Replacing residues in a minibinder against a DprA winged helix domain

A tryptophan on one of the target's helices was the landmark of this site, with side chains from both ends of the binder gathered around it. The target was a DprA winged helix domain-containing protein from Burkholderiales, possibly a single domain of it, and the binder was an 85-residue minibinder.

Target sequence: MDAQSPSREVAAAAEVIRQHLLQHPQASDTAEGIQRWWVLPQLGEVSLQVVEAALALLETEGVIQRLQQAWAPTAYLAARPQGEGRRPTDH

Starting binder: SEYYEMNFVFENAMVIFRKVDGIPETILKTPNGEYPMSIDGDNLIVKADLSKLSEEDKEIVKGLQKYFKEEKEYIEKIPKKIKNA

A model of the two together, with the target as the first chain:
Amino acid sequence: MDAQSPSREVAAAAEVIRQHLLQHPQASDTAEGIQRWWVLPQLGEVSLQVVEAALALLETEGVIQRLQQAWAPTAYLAARPQGEGRRPTDH
Amino acid sequence: SEYYEMNFVFENAMVIFRKVDGIPETILKTPNGEYPMSIDGDNLIVKADLSKLSEEDKEIVKGLQKYFKEEKEYIEKIPKKIKNA
Repeated sequence: MDAQSPSREVAAAAEVIRQHLLQHPQASDTAEGIQRWWVLPQLGEVSLQVVEAALALLETEGVIQRLQQAWAPTAYLAARPQGEGRRPTDH
Repeated sequence: SEYYEMNFVFENAMVIFRKVDGIPETILKTPNGEYPMSIDGDNLIVKADLSKLSEEDKEIVKGLQKYFKEEKEYIEKIPKKIKNA
């Protein structure tokens, strides 16, 4: 029994998030924002726990990276090859 | 009674679009402070006196203005979604 196998709902949310980042490589948000603005339009209501599990899966696959900063809530963005953060001045 | 929030996150900057009980607001948050903003089309307008921002925060604002112009098709839908949510 594999307790870490993704549910179909988690896998679907992960696919939506991955496709959103492919279409919008500079998109970012918190888990709540991703739930509301990326996932909801495609899948309807899924729980925040499902979204967080999908983000964890995508992080392990190297698709996204988690940005944790002491002055801001935890957020997510497309993984960068060098592990570099993104700055507004970089664009 | 409704609360909506959408964020754009960078190293050392976060742009927060939110709506609290029908009132939309846009805020730039950096490690140095929080600054009210508005978006008019693809123009990012900082409501604070820019001459009083640190040089780091001035550069952040300039970078965001460029980012919003380059991503305007995606960005222009955010205020509408927040206002209509």

All structures and outcomes here were computed, and none was checked by experiment.

At the start, the binder's first strand made backbone hydrogen bonds to target S28, D29, Q69, R86 and that tryptophan, W37. Its second and third strands met target W71, while its helix reached from the target's tail (P88, H91) past the H24–A27 loop to W37. Each mutant was built on the running best, initially the starting binder. Replacements always refer to binder residues.

Mutant 1. Y74N changed a helix tyrosine that hydrogen-bonded to target H20 and lay against H24 and A27. Taken on its own, Y74N appeared to disfavor predicted binding strongly, and it was dropped. The mutant could not be placed reliably on the target. Asparagine can form hydrogen bonds, but it probably lacked the reach and broad ring needed to cover this patch.

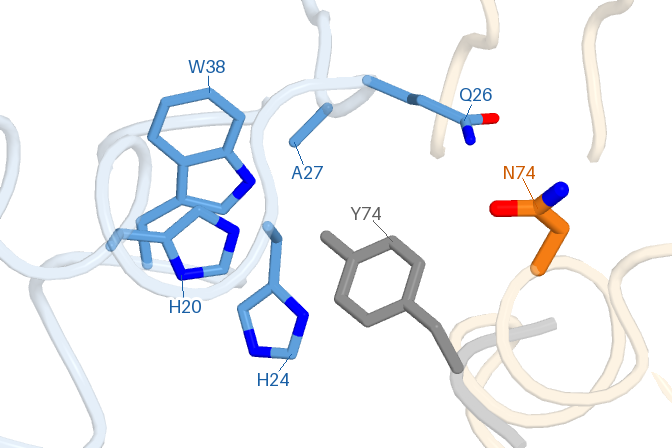
Y74N near target H20, H24, Q26, A27 and W38, with the old side chain gray, the new one orange and target residues blue. Here and below, any dashes link polar atoms that lie close in one sampled model; the text counts only contacts that most of the models share.

Mutant 2. Y4F removed the hydroxyl from a first-strand tyrosine resting on target R36 and W37. Versus the running best, Y4F was predicted to be the weaker binder and was set aside. Phenylalanine kept both neighbors, although binder M14 lost touch with target W71. A wholly nonpolar side chain may have been a poorer companion for the charged R36.

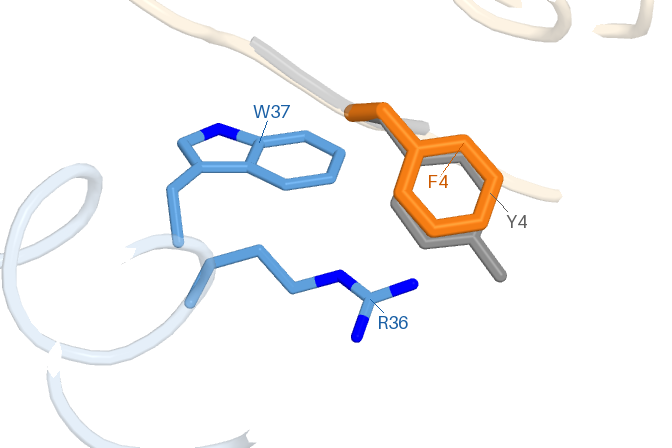
Y4F beside target R36 and W37.

Mutant 3. P24F replaced a third-strand proline that had no lasting contact with the target. This change in the binder strengthened predicted binding, and the mutant became the running best. F24 also stayed clear of the target, and binder E70 let go of target H91, so the contacts did not explain the gain. Proline lacks a backbone NH and often fits strands poorly, so its removal may have steadied the fold.

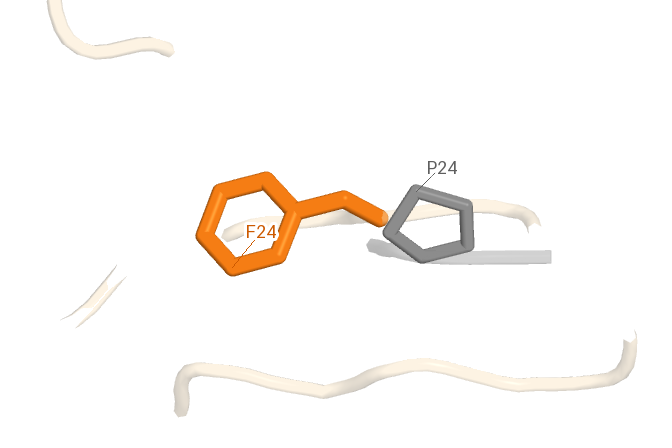
P24F, with no target residue close enough to be drawn.

Mutant 4. A13M lengthened a second-strand alanine that only grazed target W71 and P88. Scored against the target, A13M showed a predicted loss in affinity and was not kept. Methionine merely brushed W71, while binder V9 lost its contact with target S28 and its backbone hydrogen bond to R86. The extra bulk may have nudged the neighboring strand out of place.

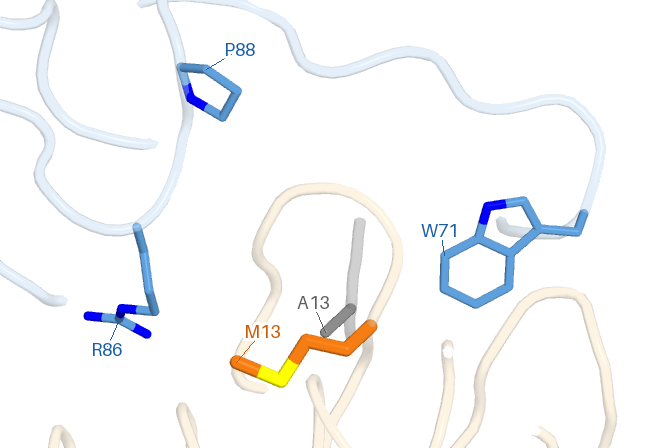
A13M among target W71, R86 and P88.

Mutant 5. E5R reversed the charge of a strand residue whose backbone bonded to target W37, and Y74I replaced the tyrosine at target H20, H24 and A27. Taken together, they appeared to disfavor predicted binding heavily, and both were discarded. No dependable binding arrangement emerged. Losing the tyrosine ring could have been enough, as mutant 1 suggested, but the share due to E5R remained unknown.

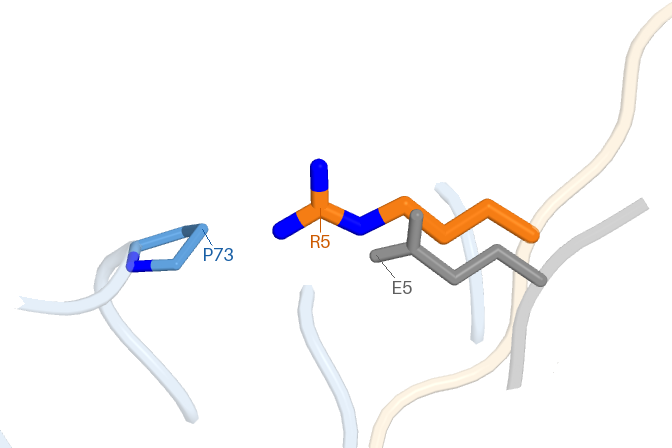
E5R near target P73.

Mutant 6. Y4E put an acid in place of the tyrosine lying on target R36 and W37. Versus the running best, Y4E was probably the stronger binder by prediction, and it was carried forward with P24F. Glutamate formed a salt bridge with R36 and still leaned on W37. Since phenylalanine had fared worse than tyrosine, this position seemed to value a polar partner for the arginine above an aromatic ring.

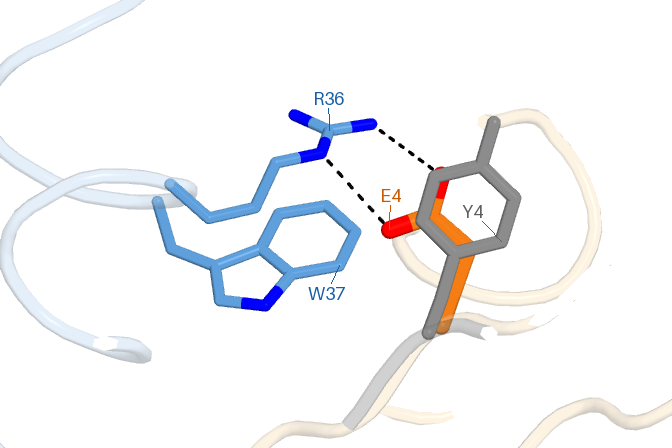
Y4E beside target R36 and W37.

Mutant 7. T30W enlarged a third-strand threonine at the fringe of target W71, and A85T changed the terminal alanine that touched W37. The pair greatly weakened predicted binding and was rejected. W30 still only skimmed W71, and T85 came away from W37. Binder V9 and F10 also lost backbone hydrogen bonds to target R86 and Q69. The binder had apparently shifted, though either replacement could have caused it.

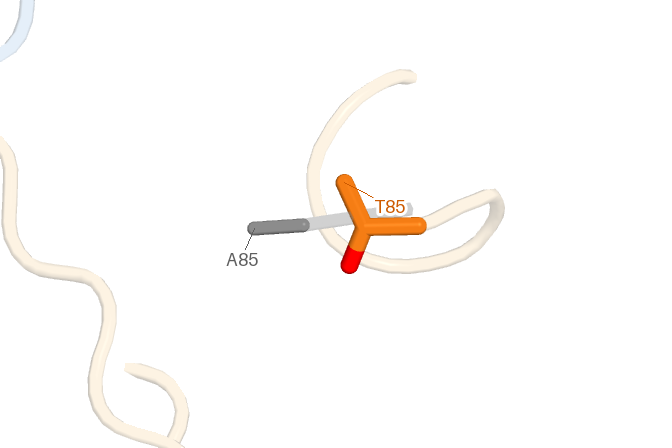
A85T, with the old binder laid onto the new pose and no target residue near enough to draw.

Mutant 8. I82V trimmed one carbon from a helix isoleucine nestled against target W37. Scored against the target, I82V gave a large predicted loss in affinity, so isoleucine stayed. Valine no longer held contact with the tryptophan, and binder A85 lost it too. I82 probably supplied just enough length to seat the end of the helix on the indole ring.

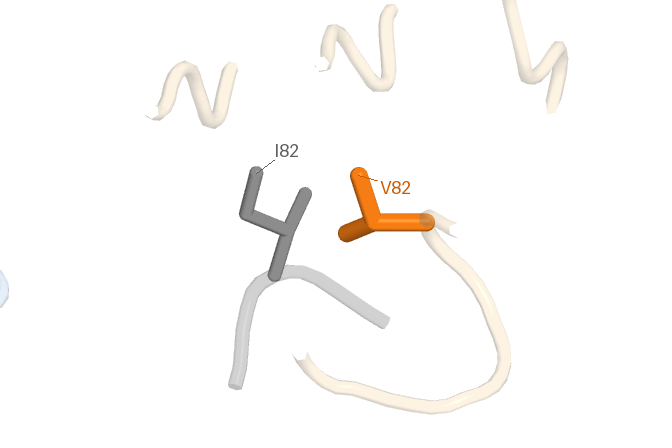
I82V, with the old binder laid onto the new pose and no target residue within drawing range.

Mutant 9. V9L extended a strand valine that touched target S28 and A75 and made backbone bonds to S28 and R86. N12W enlarged a loop asparagine lightly contacting target Q69 and W71. Together they appeared to disfavor predicted binding sharply, and neither was retained. L9 lost the bond to R86. W12 settled on target R87 and P88, which binder F10 vacated, so the new ring may simply have displaced a useful one.

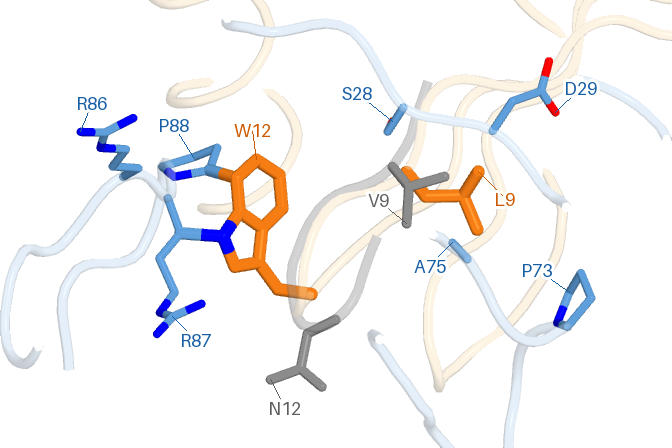
V9L and N12W among target S28, D29, P73, A75, R86, R87 and P88.

Mutant 10. E4F replaced the glutamate paired with target R36, and K29V shortened a third-strand lysine that lay along target W71 and hydrogen-bonded to its backbone. Versus the running best, this mutant was predicted to be by far the weaker binder and was abandoned. Both new side chains still touched their target neighbors, but the salt bridge and hydrogen bond were gone. Either loss could have mattered, and the first agreed with the earlier results at position 4.

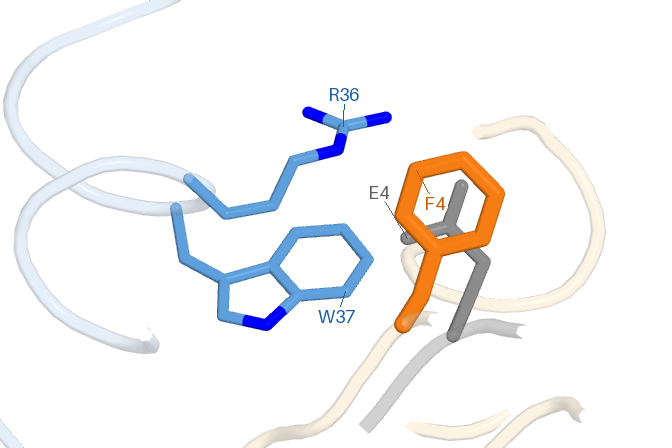
E4F beside target R36 and W37.

Mutant 11. F8L shrank a strand phenylalanine resting on target Q26. E11I replaced a loop glutamate that touched target G85, salt-bridged to R87 and bonded backbone to backbone with R86. The pair strengthened predicted binding, and both joined the running best. L8 only brushed Q26, S28 and R86, while I11 kept the backbone bond and lay along G85, R86 and R87. Nonpolar contact with the arginine stems may have outweighed the lost salt bridge, but neither replacement was tested alone.

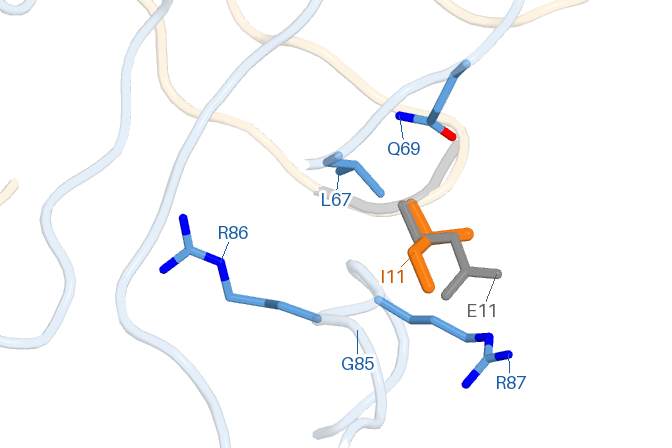
E11I near target L67, Q69, G85, R86 and R87.

Mutant 12. F10L removed a strand ring that spanned target R86, R87 and P88. Scored against the target, F10L showed a predicted loss in affinity and was passed over. Leucine kept the backbone bond to target Q69 but no longer reached R87. Target R86 lost its bond to binder V9 and instead formed salt bridges with binder E70 and E71. The flat ring probably held the target's tail in an arrangement worth more than those new charge pairs.

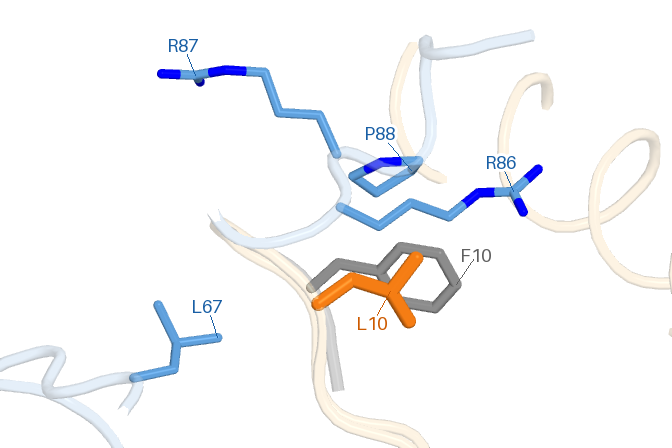
F10L near target L67, R86, R87 and P88.

Mutant 13. M6Q made a strand methionine on target W37 polar, and L8F restored phenylalanine where leucine skimmed target Q26, S28 and R86. Taken together, they appeared to disfavor predicted binding severely, and both were dropped. The modelled complex was too uncertain to read contacts from. F8 had been tolerated in earlier designs, so suspicion fell on placing an amide against the tryptophan, though M6Q was never isolated.

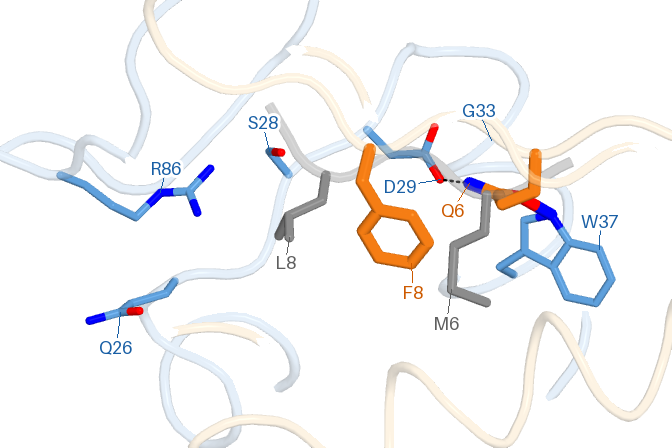
M6Q and L8F among target Q26, S28, D29, G33, W37 and R86.

Mutant 14. P31I replaced a loop proline against target W71, and L64F enlarged a helix leucine against target P88. Versus the running best, the mutant was predicted to be a much weaker binder and was not adopted. Both positions kept their partners, but binder I60 lost P88 and E70 lost its close contact with target H91. Crowding near P88 or a looser binder loop was plausible, but the contacts did not settle the cause.

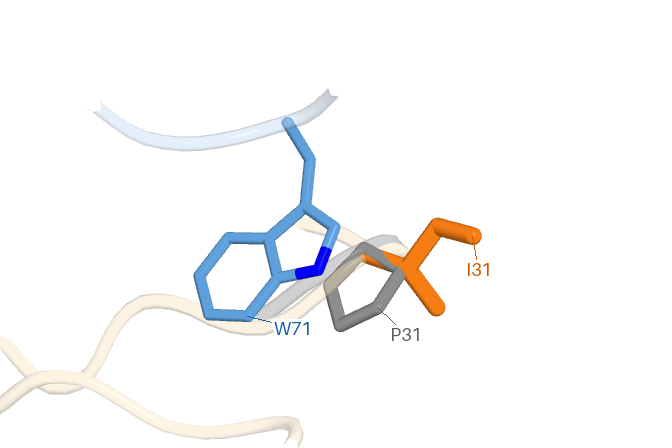
P31I beside target W71.

Mutant 15. G63P replaced a helix glycine at the edge of target P88 and T89. This change in the binder weakened predicted binding, and glycine was retained. Proline made the same faint contacts, while binder V9, F10 and I11 loosened their hold on target G85 and R86. Proline interrupts helical hydrogen bonding, and the distortion may have displaced the target's tail.

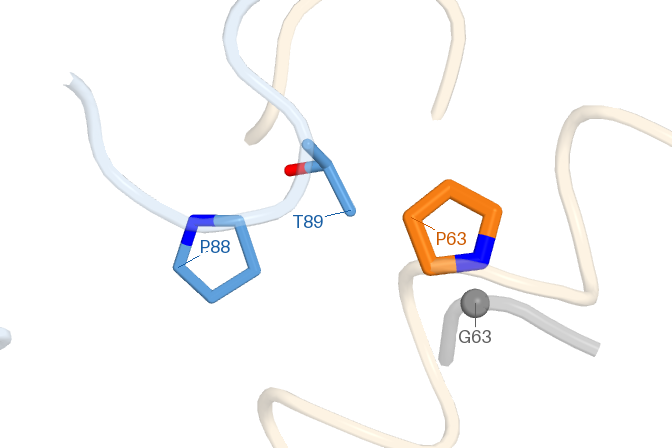
G63P beside target P88 and T89.

Mutant 16. E71L removed the charge from a helix glutamate touching target Q26. Scored against the target, E71L gave a predicted loss in affinity and was discarded. Leucine still met Q26, but binder K66 and E70 lost their hydrogen bonds to target H91. These polar surroundings may have suited glutamate better. The H91 changes were an uncertain explanation, since mutant 3 had improved despite a similar loss.

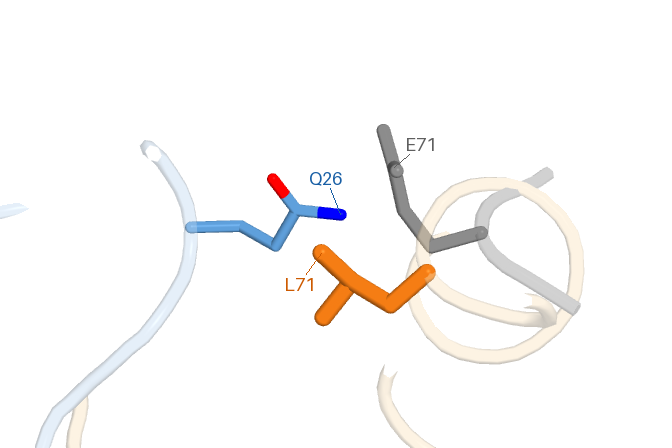
E71L beside target Q26.

Mutant 17. L8G removed the side chain that brushed target Q26, S28 and R86, and E71Y put a ring in place of the glutamate at Q26. Together they appeared to disfavor predicted binding strongly, leaving the running best unchanged. No trustworthy complex was obtained. Glycine may have destabilized the central binding strand, or tyrosine may have crowded Q26.

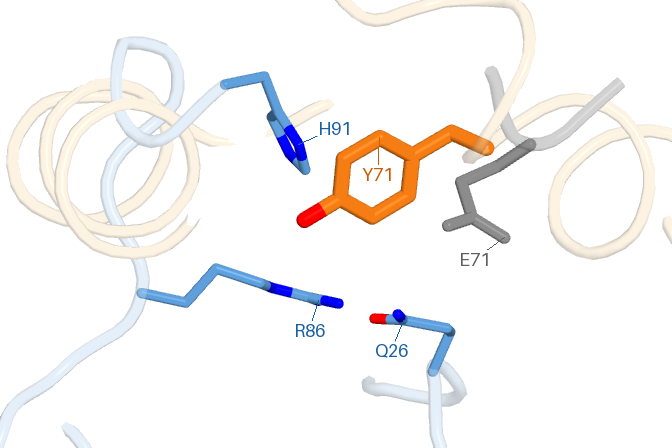
E71Y near target Q26, R86 and H91, with the mutant laid onto the earlier design's pose.

The best design overall was mutant 11, carrying Y4E, F8L, E11I and P24F. It was predicted to bind far better than the starting binder, with a confidently modelled interface.

Final binder: SEYEEMNLVFINAMVIFRKVDGIFETILKTPNGEYPMSIDGDNLIVKADLSKLSEEDKEIVKGLQKYFKEEKEYIEKIPKKIKNA

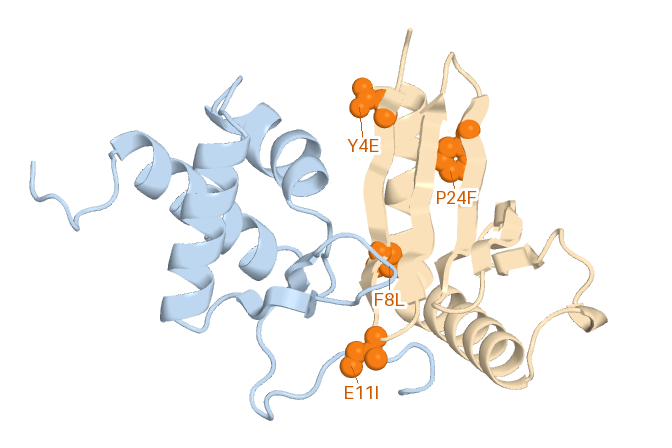
The whole final complex, with the target pale blue, the binder pale orange and the side chains that differ from the start as orange spheres.

For this target, the predictions favored a first binder strand that kept its backbone bonds to target S28, D29, W37, Q69 and R86. Target W37 wanted nonpolar cover, most clearly from binder I82 and probably from M6 and A85, while target R36 preferred an acid at position 4. The target's H24–A27 loop favored tyrosine at binder position 74, and its R86–P88 stretch favored phenylalanine at 10. Glutamate was preferred to leucine at binder position 71, and phenylalanine to proline at 24, away from the interface. Binder L8 and I11 were supported only as a pair, and the evidence for keeping V9, K29, P31 and L64 also came from double mutants.

The predictions argued against shrinking binder positions 10, 74 or 82, adding bulk at 13, or putting proline into the helix at 63. They also cautioned against larger side chains or new salt bridges that came at the cost of the strand's backbone bonds.